# Exploring a minibinder's interface with deoxyribose-phosphate aldolase

Our story begins with a leucine on a helix of Enterococcus deoxyribose-phosphate aldolase, part of a small hydrophobic patch ringed by charged side chains. A 72-residue minibinder was modelled against that patch and then mutated. All structures and changes in binding came from computational prediction, with nothing measured at the bench.

The target: MENKASIRVRLLDHQMSDDLLKETVYRLVAGGATEIVVLPTQIARVKYLLADSAIQIGSVIDFPLGASTVEKKVFEAAHAYQAGAGFLEVCVNLADIFEHPVRVKELRESLFSLALSNGKLSFYLDTRQVKELTLVKFERAMKPLGWTLLSLGEDLPYREALRLAEIFKSDTATKLALTINVHQITSQEKQKLVANGITRIAISHLNFS

The starting binder: SIAARRRRRARRLRALRREVYRLVRELLDDGGDPAADRANKAAFDAKLAANPRLRRVYERLERGEDDDDDDD

This is the structural model for those sequences.
Amino acid sequence: MENKASIRVRLLDHQMSDDLLKETVYRLVAGGATEIVVLPTQIARVKYLLADSAIQIGSVIDFPLGASTVEKKVFEAAHAYQAGAGFLEVCVNLADIFEHPVRVKELRESLFSLALSNGKLSFYLDTRQVKELTLVKFERAMKPLGWTLLSLGEDLPYREALRLAEIFKSDTATKLALTINVHQITSQEKQKLVANGITRIAISHLNFS
Amino acid sequence: SIAARRRRRARRLRALRREVYRLVRELLDDGGDPAADRANKAAFDAKLAANPRLRRVYERLERGEDDDDDDD
Repeated sequence: MENKASIRVRLLDHQMSDDLLKETVYRLVAGGATEIVVLPTQIARVKYLLADSAIQIGSVIDFPLGASTVEKKVFEAAHAYQAGAGFLEVCVNLADIFEHPVRVKELRESLFSLALSNGKLSFYLDTRQVKELTLVKFERAMKPLGWTLLSLGEDLPYREALRLAEIFKSDTATKLALTINVHQITSQEKQKLVANGITRIAISHLNFS
Repeated sequence: SIAARRRRRARRLRALRREVYRLVRELLDDGGDPAADRANKAAFDAKLAANPRLRRVYERLERGEDDDDDDD
């Protein structure tokens, strides 16, 4: 299966006016975006803007801190699906994963039950301030929790994206489905990331020249 | 050439880094058993003691330092 036609764009600017959002969404459509990830308050507006399009709309939950209670995250996710998101990225912080695995497991169970009838679900971690050996611990902790669809990083340069791919590729015991979130990359760089086991690449900058 | 030596050094550093990831996974794979935890730690320490370059890479990653061309 070729991934050449899939272009996921992350549009997570919290200070975007309605007019700028409209202009930007239409530029992304013209630029070939096939999936657009937005903030929860923007989902309904973007769905309206894309009413005649096959473009999938995604959103982020409890972004960026991941520090809300299980109940708040589940409520936010339910509303995001209701507003029209077809896939979600749910943020949980590392302290919960390492120190409160029962809470994370309960969150996972609630969210997967919700997702069964609503759409795709992945787990988001902003890796930019996380040490590499801590990421090895994170990967090991996530496997017993059954959380194998991951969305990693934000606005990363290619070198950092490749580093993540190498960290997660070194585990031969469990396959993870990884989305890595980059600023932008070339076709050749994308091929290199896919060759290193990356499932999907999302970009924050789509060049229209 | 300088370029060829830099490429070989980079490959060596990537290989050492991958080995550190593997050893850390082995260290953590104790199934919650204190005896396995102690055995894993002893094995980990022994492997680092036997390979100073590997130990150096581990210590840099543990501190969160960038990879450098510091090759002893």

That leucine was the target's L133, and V136 and I167 completed the patch. The binder's first helix lay across it, presenting R17, Y21, V24, R25 and L28, while its third helix contributed Y58, L61 and E62. We'll compare each variant with its parent, the best design up to that point. Every mutation was in the binder.

## Y21L+E26R+D30S

Y21L+E26R+D30S was predicted to weaken binding greatly. In the parent, Y21 hydrogen-bonded to the target's E132 and rested against L133, V136 and I167. Binder E26 had no lasting partner, and D30, in a loop, only grazed target R140. The variant could not be placed reliably. Losing the tyrosine's ring and hydroxyl seemed the likeliest cause, although the three mutations were not separated.

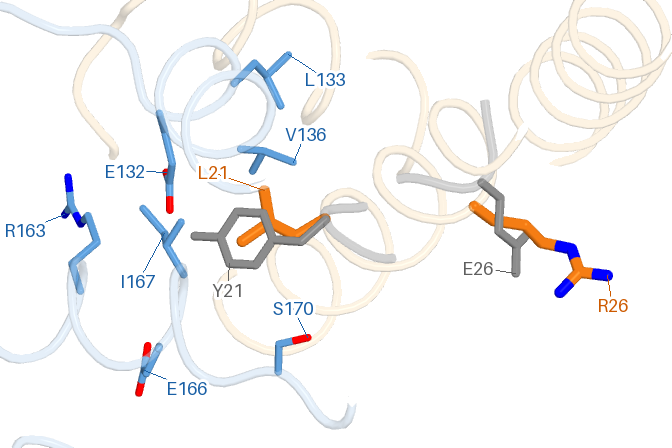
Y21L and E26R near target E132, L133, V136 and I167, with old side chains in gray, new ones in orange and target residues in blue. In every panel, a dashed line is a polar contact in that particular model; the text counts only contacts that most of the models share.

## V24Y

V24Y outperformed the parent in silico. On the first helix, valine had reached only the target's V136, whereas tyrosine also reached L133 and K137. The larger ring plausibly covered more of the patch and the lysine's hydrocarbon stem. That apparently outweighed losing binder R17's salt bridge to E132 and Y21's contact with V136. This variant became the parent.

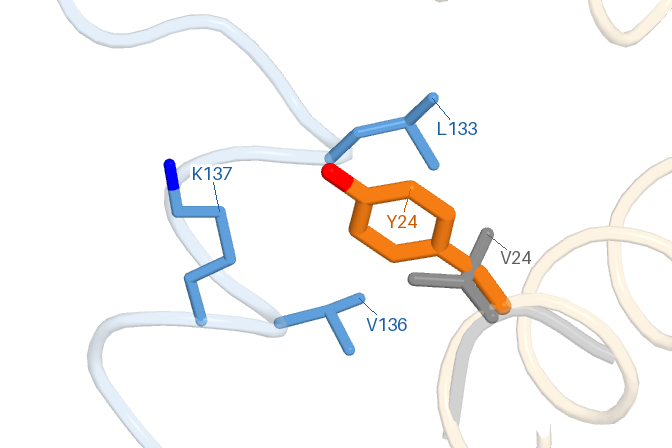
V24Y beside target L133, V136 and K137.

## R14T+V20P+D30R

For R14T+V20P+D30R, the predicted effect was strongly negative. The original residues had only brushed the target, at E166, L133 and R140 respectively, yet no dependable complex emerged. Such faint contacts explained little. Proline lacks the backbone hydrogen that a helix needs, so V20P may have distorted the first helix right beside Y21.

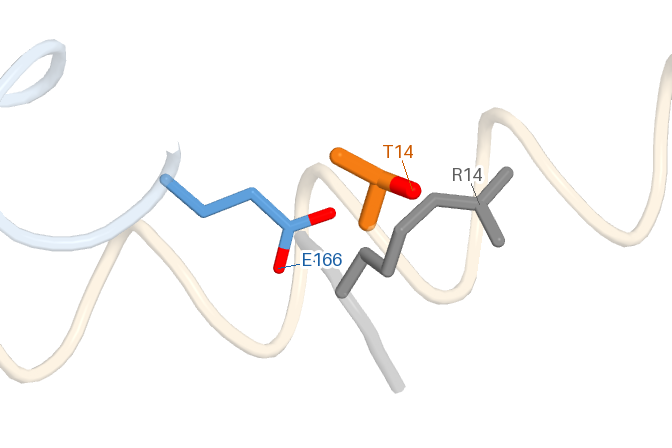
R14T shown with target E166.

## R17D+R25S+L28A

R17D+R25S+L28A, all on the first helix, was computed to be highly unfavorable. Consider how much R25 had been doing: it formed a salt bridge with the target's E139, hydrogen-bonded to S170 and the backbone of I167, and lay against V136 and D171. Binder L28 had leaned on target K137 and R140, while R17 sat near the like-charged R163. The variant had no convincing placement, probably because serine and alanine were too short to replace those contacts, though the charge reversal may have contributed.

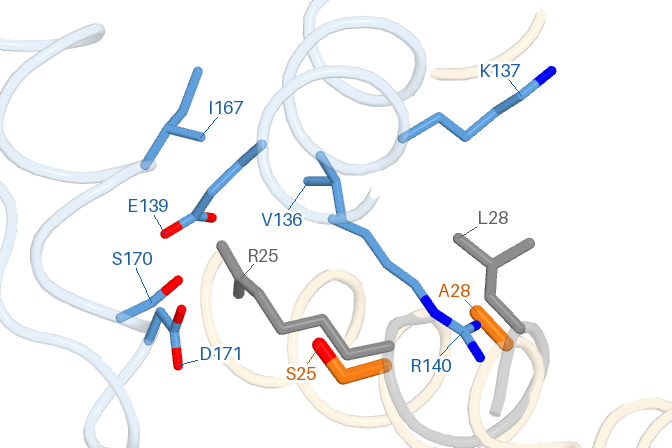
R25S and L28A, overlaid on the parent's pose, near target K137, E139, R140 and S170.

## L61H

On its own, L61H was predicted to weaken binding sharply. This third-helix leucine had nestled against the target's E132 and L133, and with histidine the binder's position became uncertain. A flat, polar ring was presumably a poor substitute beside the hydrophobic L133.

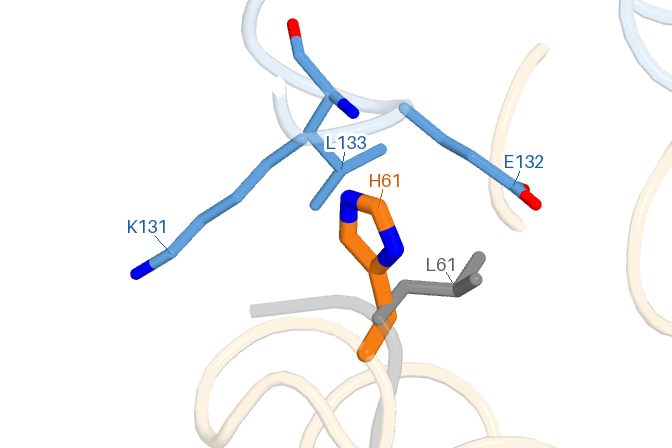
L61H, overlaid on the parent's pose, with target K131, E132 and L133.

## Y24M+G31E+D66W

Y24M+G31E+D66W underperformed in silico. Methionine still met the target's L133 and K137 but missed V136. In the loops, G31E gave up a faint touch on target R140, and D66W traded salt bridges with R159 and R163 for packing against R163. Binder R17 gained a salt bridge to E166, and Y21 regained V136. Thinner coverage from position 24 was one possible reason for the decline, but it was not isolated.

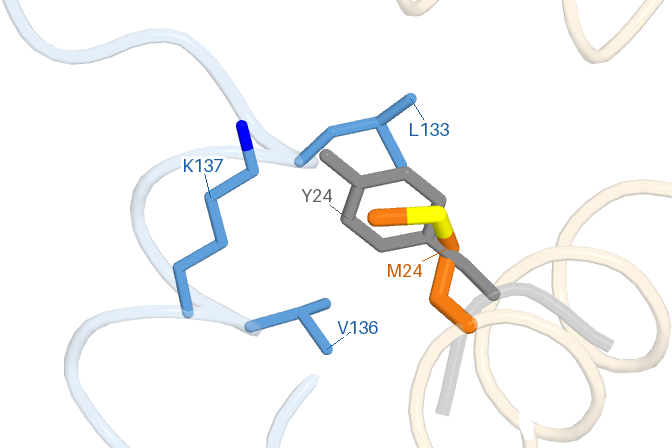
Y24M beside target L133, V136 and K137.

## R8A

R8A left predicted binding essentially unchanged. Neither side chain engaged the target from this spot early in the first helix. Binder D66 lost its salt bridge to target R159 at no evident cost, and the V24Y design remained the parent.

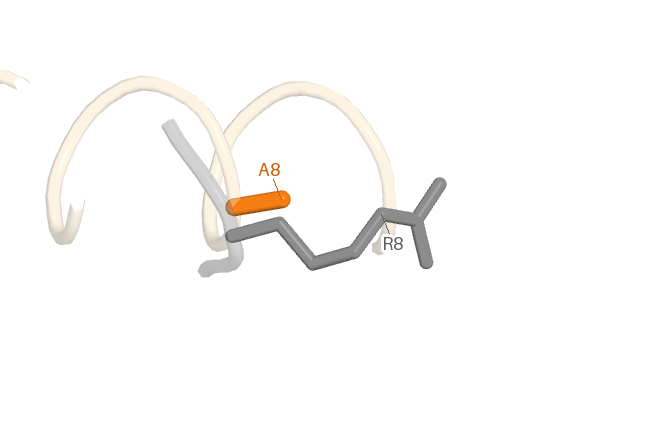
R8A, with no target residue near enough to draw.

## Y21F+R25W+D30P

The predicted effect of Y21F+R25W+D30P was negative, and large. Phenylalanine lay against the patch but could not hydrogen-bond to target E132. Tryptophan spread over target V136, E139, R140, K143 and D171, without arginine's salt bridge or hydrogen bonds. Proline dropped the loop's light touch on R140. Elsewhere in the binder, R17 recovered its bridge to E132, while Y24 lost K137 and D66 lost R159.

Notice that plenty of contact remained. The result suggested that aromatic bulk could not replace well-matched polar bonds, though the proline may also have mattered.

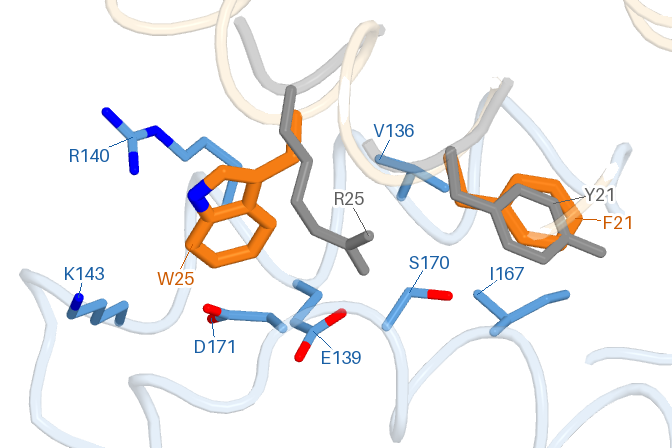
R25W and Y21F among target V136, E139, R140, I167 and S170.

## Y21E

Y21E underperformed the parent by a wide margin in silico. Tyrosine had hydrogen-bonded to the target's E132 and rested on I167 and S170, and glutamate yielded no trustworthy complex. It probably brought a repelling charge toward E132 while leaving hydrophobic surface uncovered. Every variant that replaced Y21 had now fared much worse, and this one isolated the position.

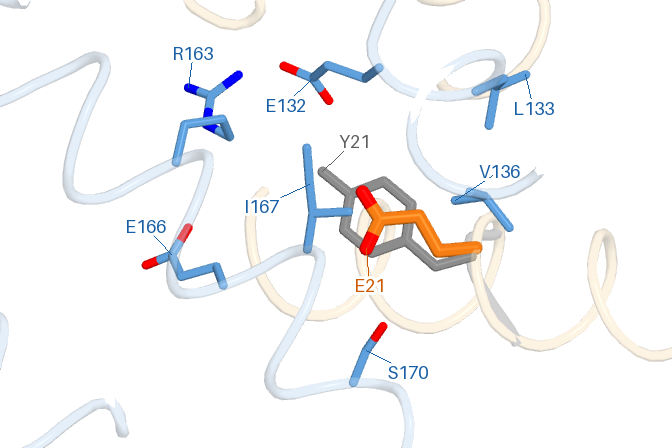
Y21E, overlaid on the parent's pose, near target E132, I167 and S170.

## I2P+E26Q+D66P

I2P+E26Q+D66P was predicted to strengthen binding. Positions 2 and 26, on the first helix, had no persistent target contact before or after. In the acidic tail, D66P removed salt bridges to the target's R159 and R163, while binder R17 gained one to E166. That new bridge may have helped, but it had also appeared in the unfavorable Y24M+G31E+D66W, so the contacts did not fully explain the gain. All three mutations passed into the new parent.

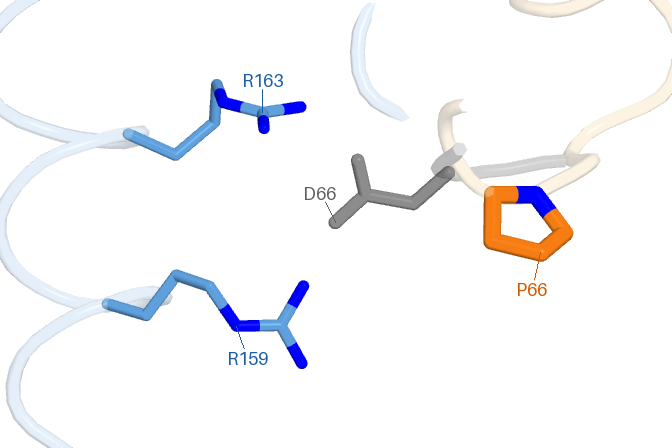
D66P shown with target R159 and R163.

## R17A+D29E+R63K

R17A+D29E+R63K was computed to be strongly unfavorable. R17 had bridged to the target's E166 and lain alongside R163 despite their shared charge, and alanine did neither. The conservative mutations at 29 and 63 kept their glancing contacts with target R140 and K131. Binder Y21 also lost its packing against S170, as did L28 against R140. R17A was the natural suspect, although it was never tested alone.

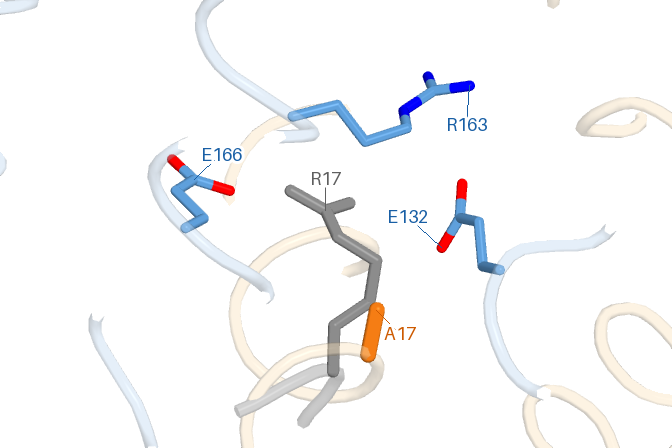
R17A near target E132, R163 and E166.

## D71E

With D71E, the computed effect was neutral. The mutation kept a negative charge near the tip of the tail, where neither residue held on to the target. It was not carried forward.

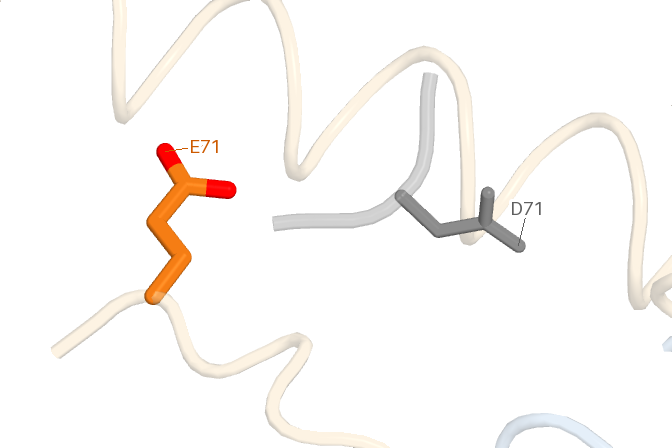
D71E, with the parent overlaid on the variant's pose and no target residue near enough to draw.

## D30G

D30G roughly matched the parent in silico and was not kept. The loop lost its slight contact with target R140. In the binder's first helix, Y21 exchanged S170 for V136, R25 picked up R140, Y24 lost K137, and L28 lost its backbone hydrogen bond to R140. The aspartate looked dispensable, hinting that earlier variants altered at position 30 had suffered mainly from their other mutations.

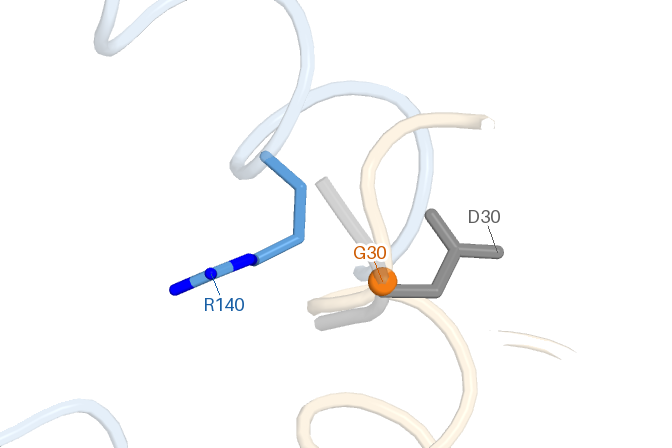
D30G beside target R140.

## Y58L

Y58L was predicted to weaken binding. From the third helix, tyrosine had pressed against the target's L133, which leucine scarcely reached. Being hydrophobic was apparently not enough here, and the side chain also needed length.

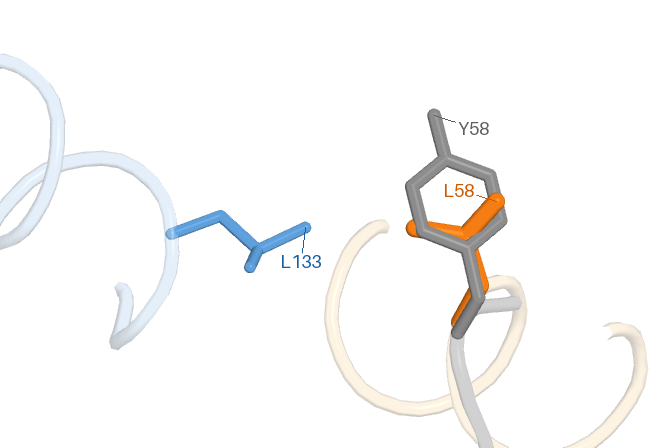
Y58L beside target L133.

## D67V

D67V made no appreciable difference to predicted binding. Valine gave up a salt bridge to the target's R163, but the binder's D69 formed one instead. Binder R17 also switched its bridge from E166 to E132, and L61 lost contact with E132. The acidic tail seemed to have interchangeable partners for R163, and the parent stayed as it was.

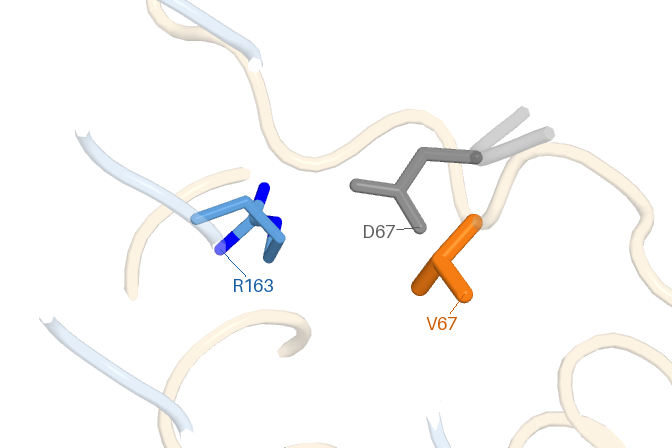
D67V shown with target R163.

## R25Y+L28Q+R63N

R25Y+L28Q+R63N had a large negative predicted effect. It removed the arginine that bonded to target E139, I167 and S170, and put a polar amide where leucine had rested on K137 and R140. Binder R63 had only skimmed target K131. No reliable arrangement was found, just as when positions 25 and 28 had changed together before, which pointed to that pair without separating them.

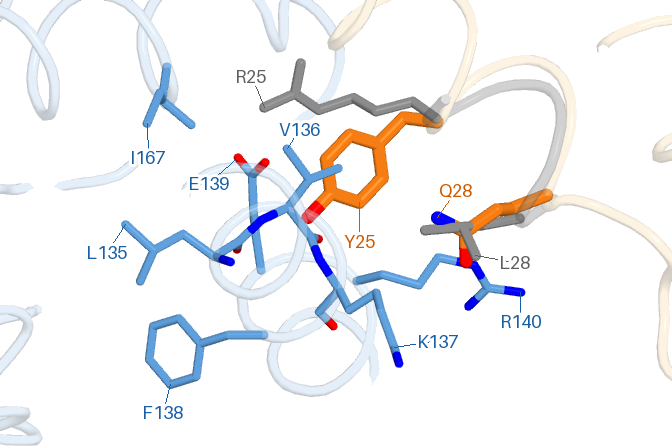
R25Y and L28Q, overlaid on the parent's pose, near target V136, K137, E139 and R140.

## V24Y+I2P+E26Q+D66P in review

The best design combined V24Y with I2P+E26Q+D66P, and it far outperformed the starting binder in silico.

Its sequence: SPAARRRRRARRLRALRREVYRLYRQLLDDGGDPAADRANKAAFDAKLAANPRLRRVYERLERGEPDDDDDD

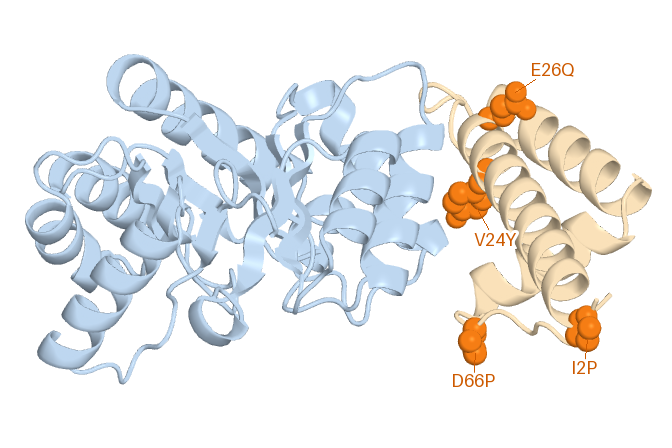
The whole final complex, with the target in pale blue, the binder in pale orange and side chains that differ from the start as orange spheres.

So what did this target want from a binder? The predictions favored broad hydrophobic coverage around its L133 and V136, with tyrosines at binder positions 24 and 58 and leucine at 61. They also favored tyrosine at 21, offering a ring for target I167 and a hydroxyl for E132.

Around that core, the evidence came from combined mutations and was less direct. It favored arginine at binder position 25 for the target's E139, S170 and I167 backbone, arginine at 17 within reach of E166 or E132, and leucine at 28 against K137 and R140. Binder positions 8, 30, 67 and 71 tolerated the single mutations tried, and individual salt bridges from the tail appeared expendable.

The predictions argued against glutamate at 21, histidine at 61, shorter side chains over the patch, aromatic replacements for R25, and probably proline in the middle of the contacting helix. They favored covering the hydrophobic center while keeping the polar bonds that the first helix made at its rim.